# Variants of a minibinder against RimI

The target was the bacterial ribosomal protein S18 acetylase RimI.

Target sequence: MDERFNFRPARAADVAAVVSLLHDDELGRHRERPGDPAYDTAFAEIASDPNQLLVVAELDGEIVGTLQLSFIAGLSHVGTKRAQLEAVRVGSEYRGLGIGGRMCEWAISVARERGAGQVQLTSDSGRTAAHRFYERLGFSATHVGMKLSLD

Starting binder sequence: SANINTPAGVAEALARKRAETKRLAKNKTAGGDLEAIRIFVDLRKIKRAVLAANSPEQSKFLKEIDDLLAQYKKLFKAMHKLGGDDGDDDDYDQ

None of these binders was made or assayed; all structures and binding effects are predictions.

## Along binder helix 2

The p.Ile37Leu variant was predicted to bind about as well as the starting design, which remained the parent sequence. The replacement only moved the branch point of an aliphatic side chain on helix 2. Neither binder could be placed reliably on RimI, so there were no contacts to compare.

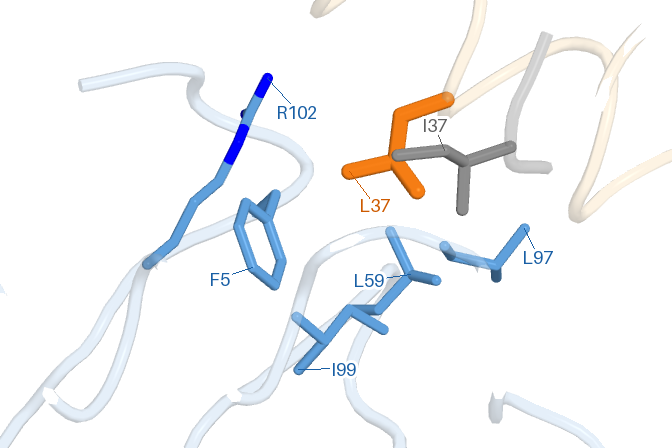
Binder p.Ile37Leu, with the old side chain in gray, the new in orange, and target Phe5, Leu59, Leu97, Ile99 and Arg102 in blue. Only one of the repeated predictions is pictured each time, with dashes for its possible hydrogen bonds; a bond that most other predictions lack is treated as absent in the text.

The p.Leu34Trp + p.Lys45Asn + p.Arg48Ser combination weakened predicted affinity and was dropped. It added a bulky indole to helix 2 and removed positive charge farther along, but with the docking still uncertain, no contact could explain the loss.

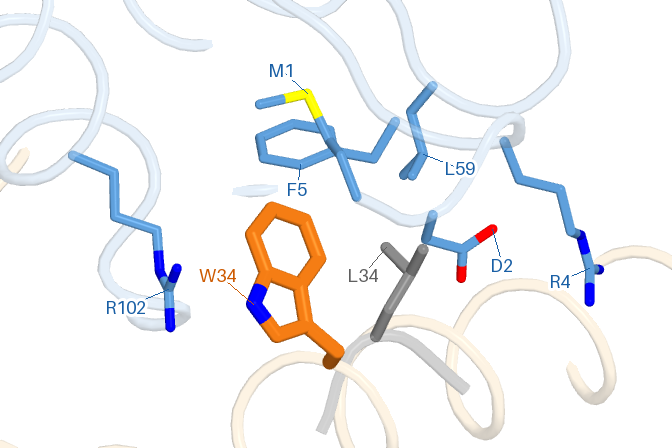
Binder p.Leu34Trp with target Met1, Asp2, Arg4, Phe5, Leu59 and Arg102.

For p.Arg44Gln + p.Asp89Leu, computed binding was about as strong as for the parent sequence, which was retained. Removing a positive charge from helix 2 and a negative one from the C-terminal tail still left the binder without a convincing position.

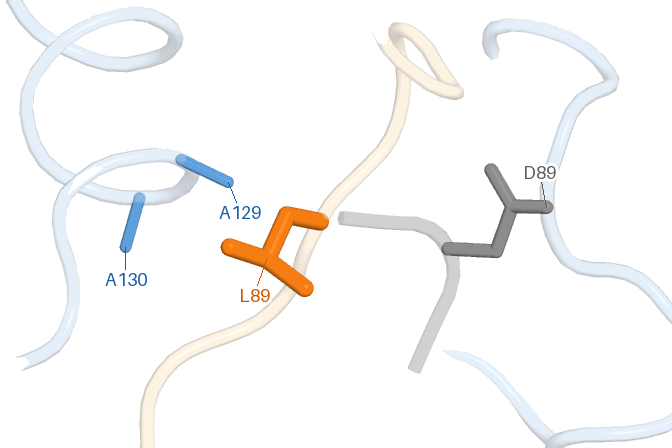
Binder p.Asp89Leu with target Ala129 and Ala130, the old binder superposed on the new pose.

The p.Arg38His variant was predicted to bind more avidly and became the parent sequence. The complex was now well defined, with His38 on binder helix 2 hydrogen-bonding to target Asp2 and lying against target Arg4. The old arginine may have been repelled by Arg4, whereas a shorter, largely neutral imidazole could sit beside it.

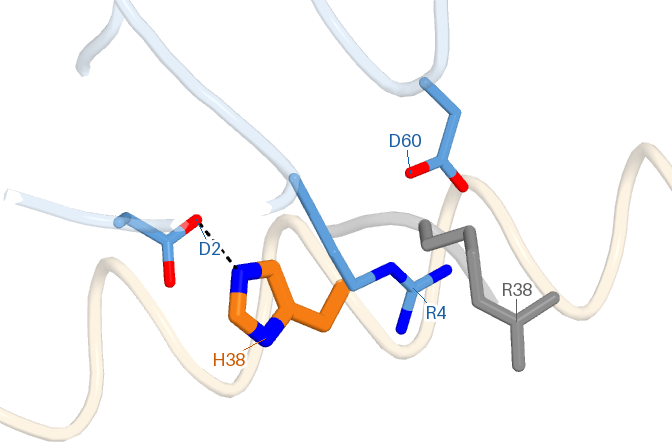
Binder p.Arg38His with target Asp2, Arg4 and Asp60.

## Around target Leu59, Tyr94 and Leu97

The p.Ile37Leu + p.Val41His pair improved modelled affinity, and both replacements were carried forward. Binder Ile37 had touched target Leu59 and Ile99; leucine also reached Phe5 and Leu97, covering more of this hydrophobic patch. One turn along, binder His41 kept the valine's contacts with target Leu59 and Asp60, extended to Glu62 and Tyr94, and hydrogen-bonded to that tyrosine.

The binder also shifted, its Leu34 moving from target Phe5 to Arg102. Leu37 alone had made little difference earlier, but that was before the complex was defined, so I would not credit either replacement separately.

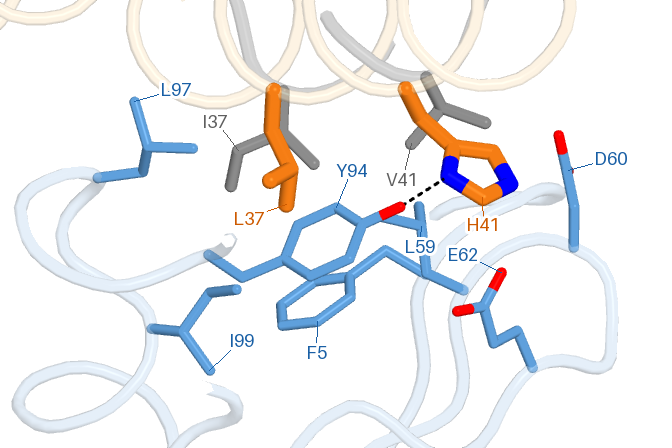
Binder p.Ile37Leu + p.Val41His with target Phe5, Leu59, Asp60, Glu62, Tyr94, Leu97 and Ile99.

With p.Leu37His + p.Phe76Arg, computed binding was far weaker than with the parent sequence. Binder Leu37 had occupied the hydrophobic patch, and Phe76 on helix 3 had rested on target Gly96, Leu97 and Gly98. After the replacements, no reliable docking remained. Putting polar groups on these surfaces was probably costly, though their separate effects could not be resolved.

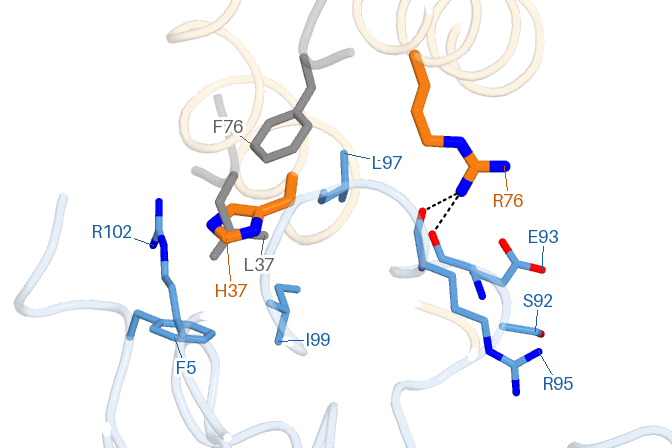
Binder p.Leu37His + p.Phe76Arg with target Phe5, Glu93, Arg95, Leu97, Ile99 and Arg102.

The p.Arg48His variant was expected to bind about as well as the parent sequence and was not kept. Arg48 on binder helix 2 had formed a salt bridge with target Glu62, while histidine found no lasting partner. The binder moved and its Arg44 paired with Glu62 instead, which may have covered the loss.

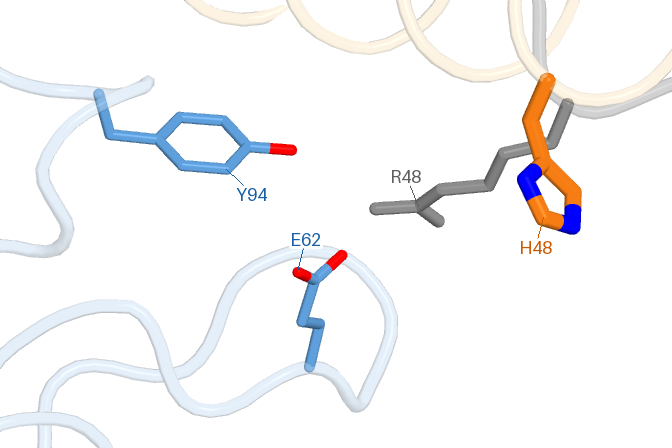
Binder p.Arg48His with target Glu62 and Tyr94.

The p.His38Glu + p.His41Ile pair sharply lowered predicted affinity. In a shifted pose, binder Glu38 touched target Met1 and brought a negative charge close to Asp2, the histidine's former hydrogen-bond partner. Binder Ile41 contacted target Arg4, Leu59 and Asp60 but no longer reached Glu62 or Tyr94. Both the repulsion and the lost hydrogen bonds plausibly contributed.

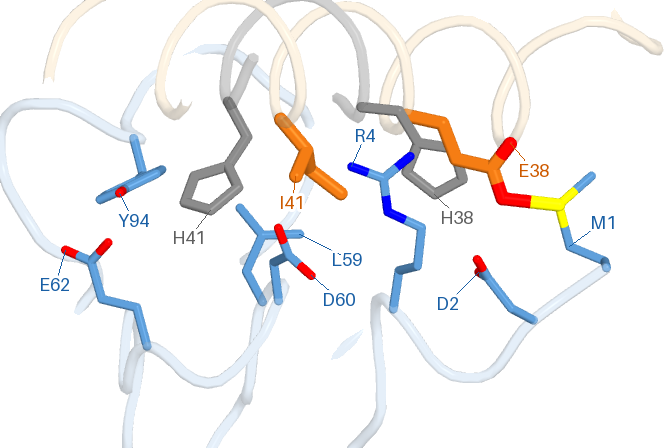
Binder p.His38Glu + p.His41Ile with target Met1, Asp2, Arg4, Leu59, Asp60, Glu62 and Tyr94.

For p.His41Met + p.Asp42Glu + p.Asp90Trp, modelled binding was much weaker than for the parent sequence. Binder Met41 kept the histidine's neighbours but lost the hydrogen bond to target Tyr94. Binder Glu42 behaved like the aspartate, pairing with target Arg4 close to Asp60. In the tail, Trp90 kept target Val90 and exchanged Val88 for Arg95 and Phe133. The missing hydrogen bond and the bulky indole were both suspects, but neither was tested alone.

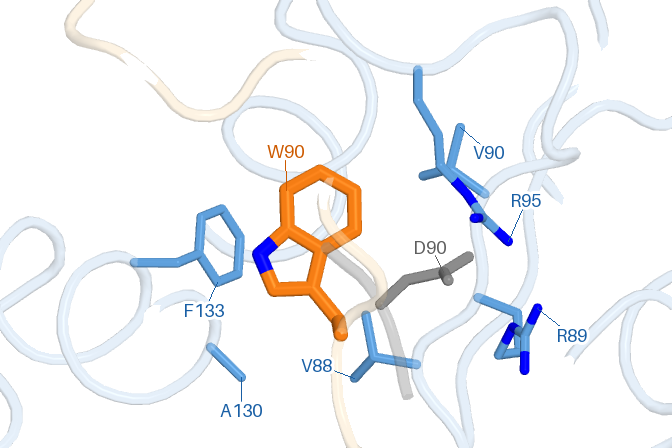
Binder p.Asp90Trp with target Val88, Arg89, Val90, Arg95, Ala130 and Phe133.

The p.Phe40Arg + p.Lys73Trp variant was predicted to bind far less avidly than the parent sequence. Phe40 on binder helix 2 had lain across target Glu93, Tyr94 and Leu97; arginine offered only a hydrogen bond to the Glu93 backbone. On helix 3, Lys73 had hydrogen-bonded to the backbone of target Arg95, a residue that tryptophan merely grazed. This target loop seemed to need nonpolar cover from position 40, a flexible donor from position 73, or both.

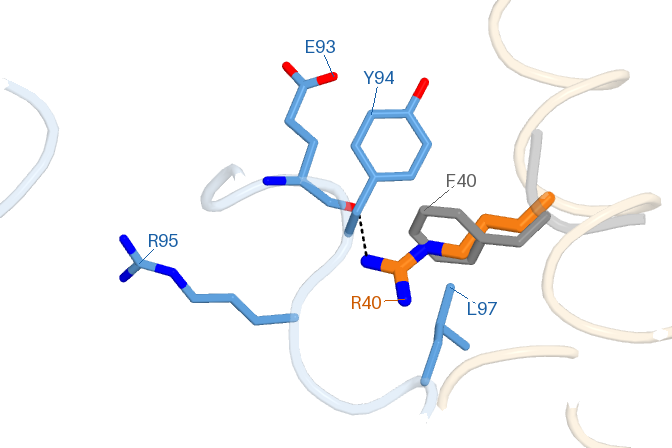
Binder p.Phe40Arg with target Glu93, Tyr94, Arg95 and Leu97.

## The binder's tail and the interface rim

The p.Gly87Leu replacement left predicted affinity essentially unchanged and was not kept. Gly87 in the binder's tail had only brushed target Ala129, whereas leucine settled against Val88 and Phe133. The added contact brought no evident benefit, perhaps because ordering a flexible tail has its own cost.

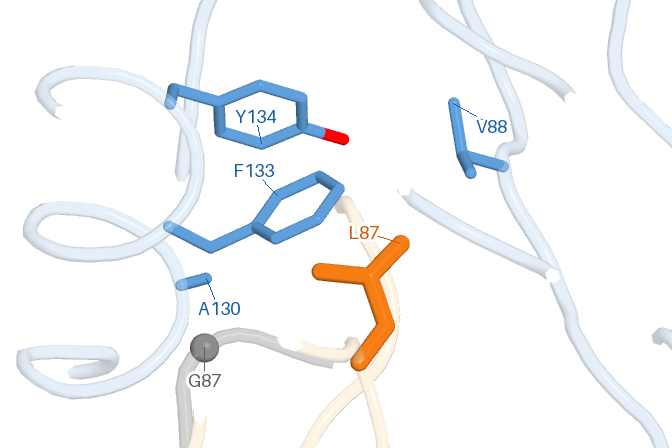
Binder p.Gly87Leu with target Val88, Ala130, Phe133 and Tyr134, the old binder superposed on the new pose.

With p.Asp42Tyr + p.Phe76Ile + p.Gly84Thr, computed binding roughly matched that of the parent sequence, which stayed in place. Binder Tyr42 lost the salt bridge to target Arg4, and Ile76 touched only target Leu97. In the tail, Thr84 made no persistent contact where glycine had skimmed target Arg136. The binder resettled, with its His38 hydrogen-bonding to target Asp60 and its Arg48 pairing with target Glu93, possibly offsetting those losses.

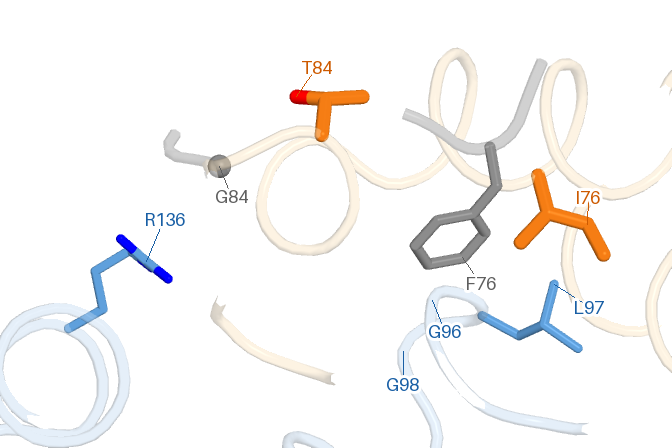
Binder p.Phe76Ile + p.Gly84Thr with target Gly96, Leu97, Gly98 and Arg136.

The p.Leu34Tyr + p.Phe40Tyr variant was expected to bind about as well as the parent sequence and was set aside. Binder Tyr34 kept target Asp2 and Arg102 as neighbours, added Phe5 and hydrogen-bonded to Arg102. Binder Tyr40 held its ring against target Tyr94 and Leu97 while bonding to the Glu93 backbone. The new hydrogen bonds may have done little more than repay the cost of taking the hydroxyls out of water.

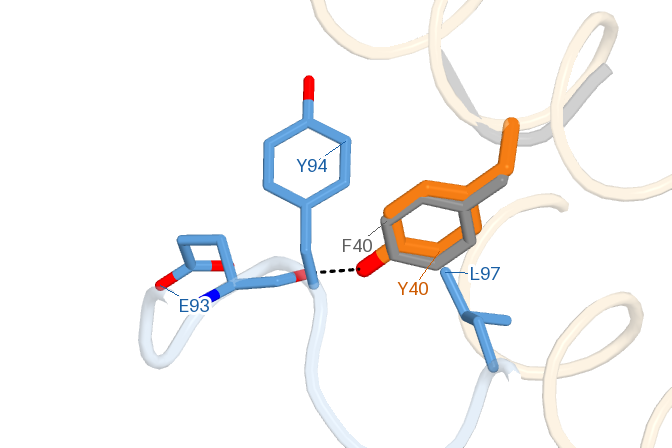
Binder p.Phe40Tyr with target Glu93, Tyr94 and Leu97.

For p.Gly83Arg + p.Gly87Ala + p.Asp88Glu, modelled binding was about level with the parent sequence, which again stood. Binder Arg83, at the end of helix 3, approached the like charge of target Arg102, while Ala87 and Glu88 in the tail had no stable partners. The original residues had made only glancing contact, so there was probably little to lose.

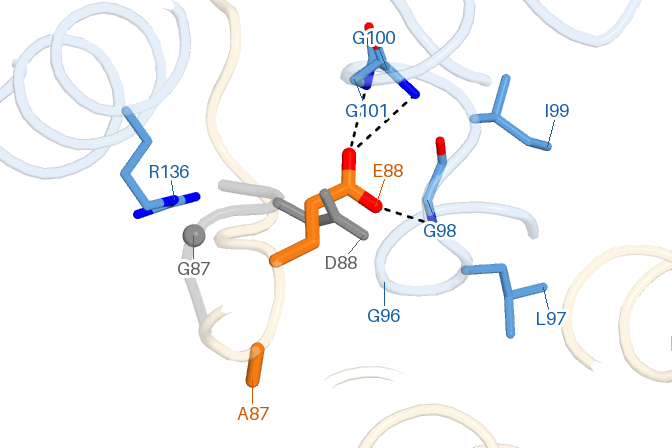
Binder p.Gly87Ala + p.Asp88Glu with target Gly96 through Gly101 and Arg136, the old binder superposed on the new pose.

## Binder helices 2 and 3 at the target's Glu93–Gly98 loop

The p.Leu37Asn replacement weakened predicted affinity and was dropped. Binder Leu37 had nestled among target Phe5, Leu59, Leu97 and Ile99; asparagine instead hydrogen-bonded to the Leu97 backbone and to Arg102. Binder Asp33 also lost its salt bridge with that arginine. Since leucine and asparagine are similar in size, this lone replacement suggested that the patch valued nonpolar burial above hydrogen bonding.

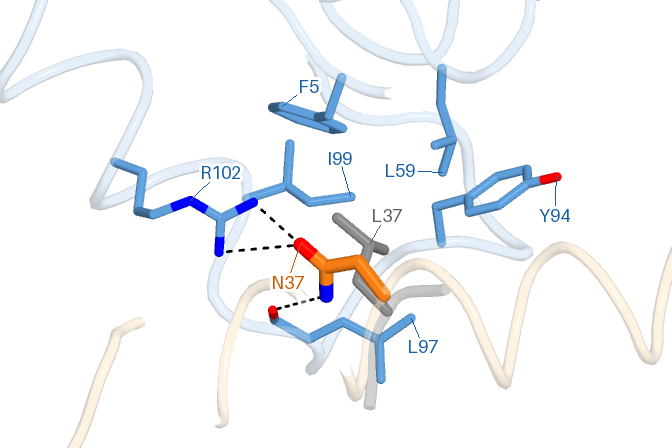
Binder p.Leu37Asn with target Phe5, Leu59, Tyr94, Leu97, Ile99 and Arg102.

The p.Arg44Met variant was predicted to bind more avidly and became the parent sequence. On binder helix 2, methionine preserved the arginine's packing against target Glu93 and Tyr94 but gave up its salt bridge with Glu93. Binder Arg48 gained a hydrogen bond to Tyr94. An exposed salt bridge is often worth little, and a flexible thioether may have suited the tyrosine ring better.

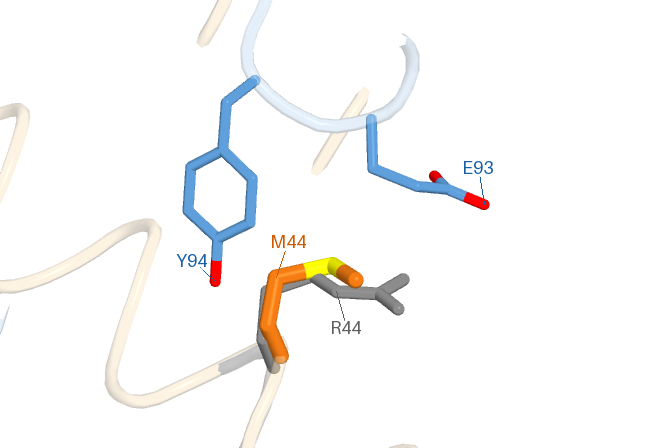
Binder p.Arg44Met with target Glu93 and Tyr94.

With p.His38Leu + p.Phe76Ser + p.His80Arg, computed binding was stronger than with the parent sequence, and all three replacements were kept. Binder Leu38 stayed against target Arg4 without the hydrogen bond to Asp2. On helix 3, Ser76 gave up the phenylalanine's contact with target Gly98 but still touched Leu97 and hydrogen-bonded to its backbone. Binder Arg80, where histidine had lacked a stable partner, reached target Gly98 and bonded to the Gly96 backbone.

The pose shifted too: binder Leu34 returned to target Phe5, and binder Arg48 lost its bond to target Tyr94. Polar side chains plausibly suited the exposed backbone of this glycine-rich loop, but the gain belonged to the whole set.

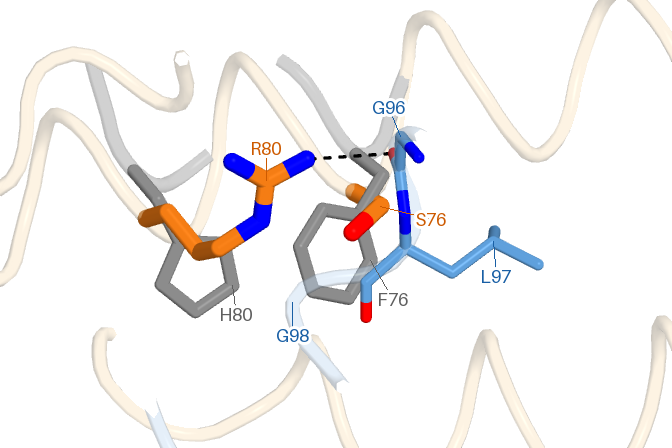
Binder p.Phe76Ser + p.His80Arg with target Gly96, Leu97 and Gly98.

## The whole interface

That last variant was the best overall, with a confidently modelled interface and far better predicted binding than the start. It differed from the start by p.Ile37Leu + p.Arg38Leu + p.Val41His + p.Arg44Met + p.Phe76Ser + p.His80Arg.

Final binder sequence: SANINTPAGVAEALARKRAETKRLAKNKTAGGDLEALLIFHDLMKIKRAVLAANSPEQSKFLKEIDDLLAQYKKLSKAMRKLGGDDGDDDDYDQ

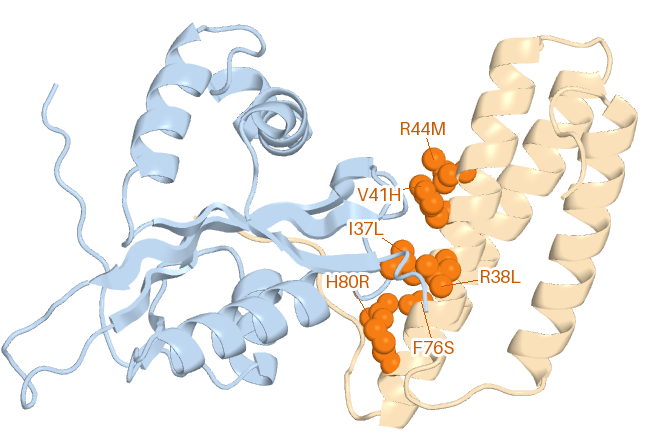
The final complex, with the target in pale blue, the binder in pale orange and side chains that differ from the start as orange spheres.

The predictions favored a largely nonpolar face on binder helix 2: leucine at 37 for target Phe5, Leu59, Leu97 and Ile99, an aromatic ring at 40 for Tyr94 and Leu97, and methionine over arginine at 44. Histidine at 41 combined packing with a hydrogen bond to target Tyr94, although it was never varied alone. Beside target Asp2 and Arg4, position 38 did best in designs carrying histidine or leucine, which suggested that neutrality mattered more than a particular hydrogen bond.

Around this core, the favored design paired binder Asp33, Asp42, Lys45 and Arg48 with target Arg102, Arg4, Asp60 and Glu62, respectively. Helix 3 offered hydrogen-bonding side chains at 73, 76 and 80 to the backbone of the target's Glu93–Gly98 loop. The acidic tail met target Arg127 and Arg136 and set its Tyr92 against target Val88, Val90 and Phe133, though no variant that altered the tail improved predicted binding.

The predictions disfavored a polar side chain at binder position 37 and arginine at 38. On the less direct evidence of combined replacements, they also argued against glutamate at 38, arginine at 40, a nonpolar substitute for histidine at 41, and tryptophan at 73 or 90.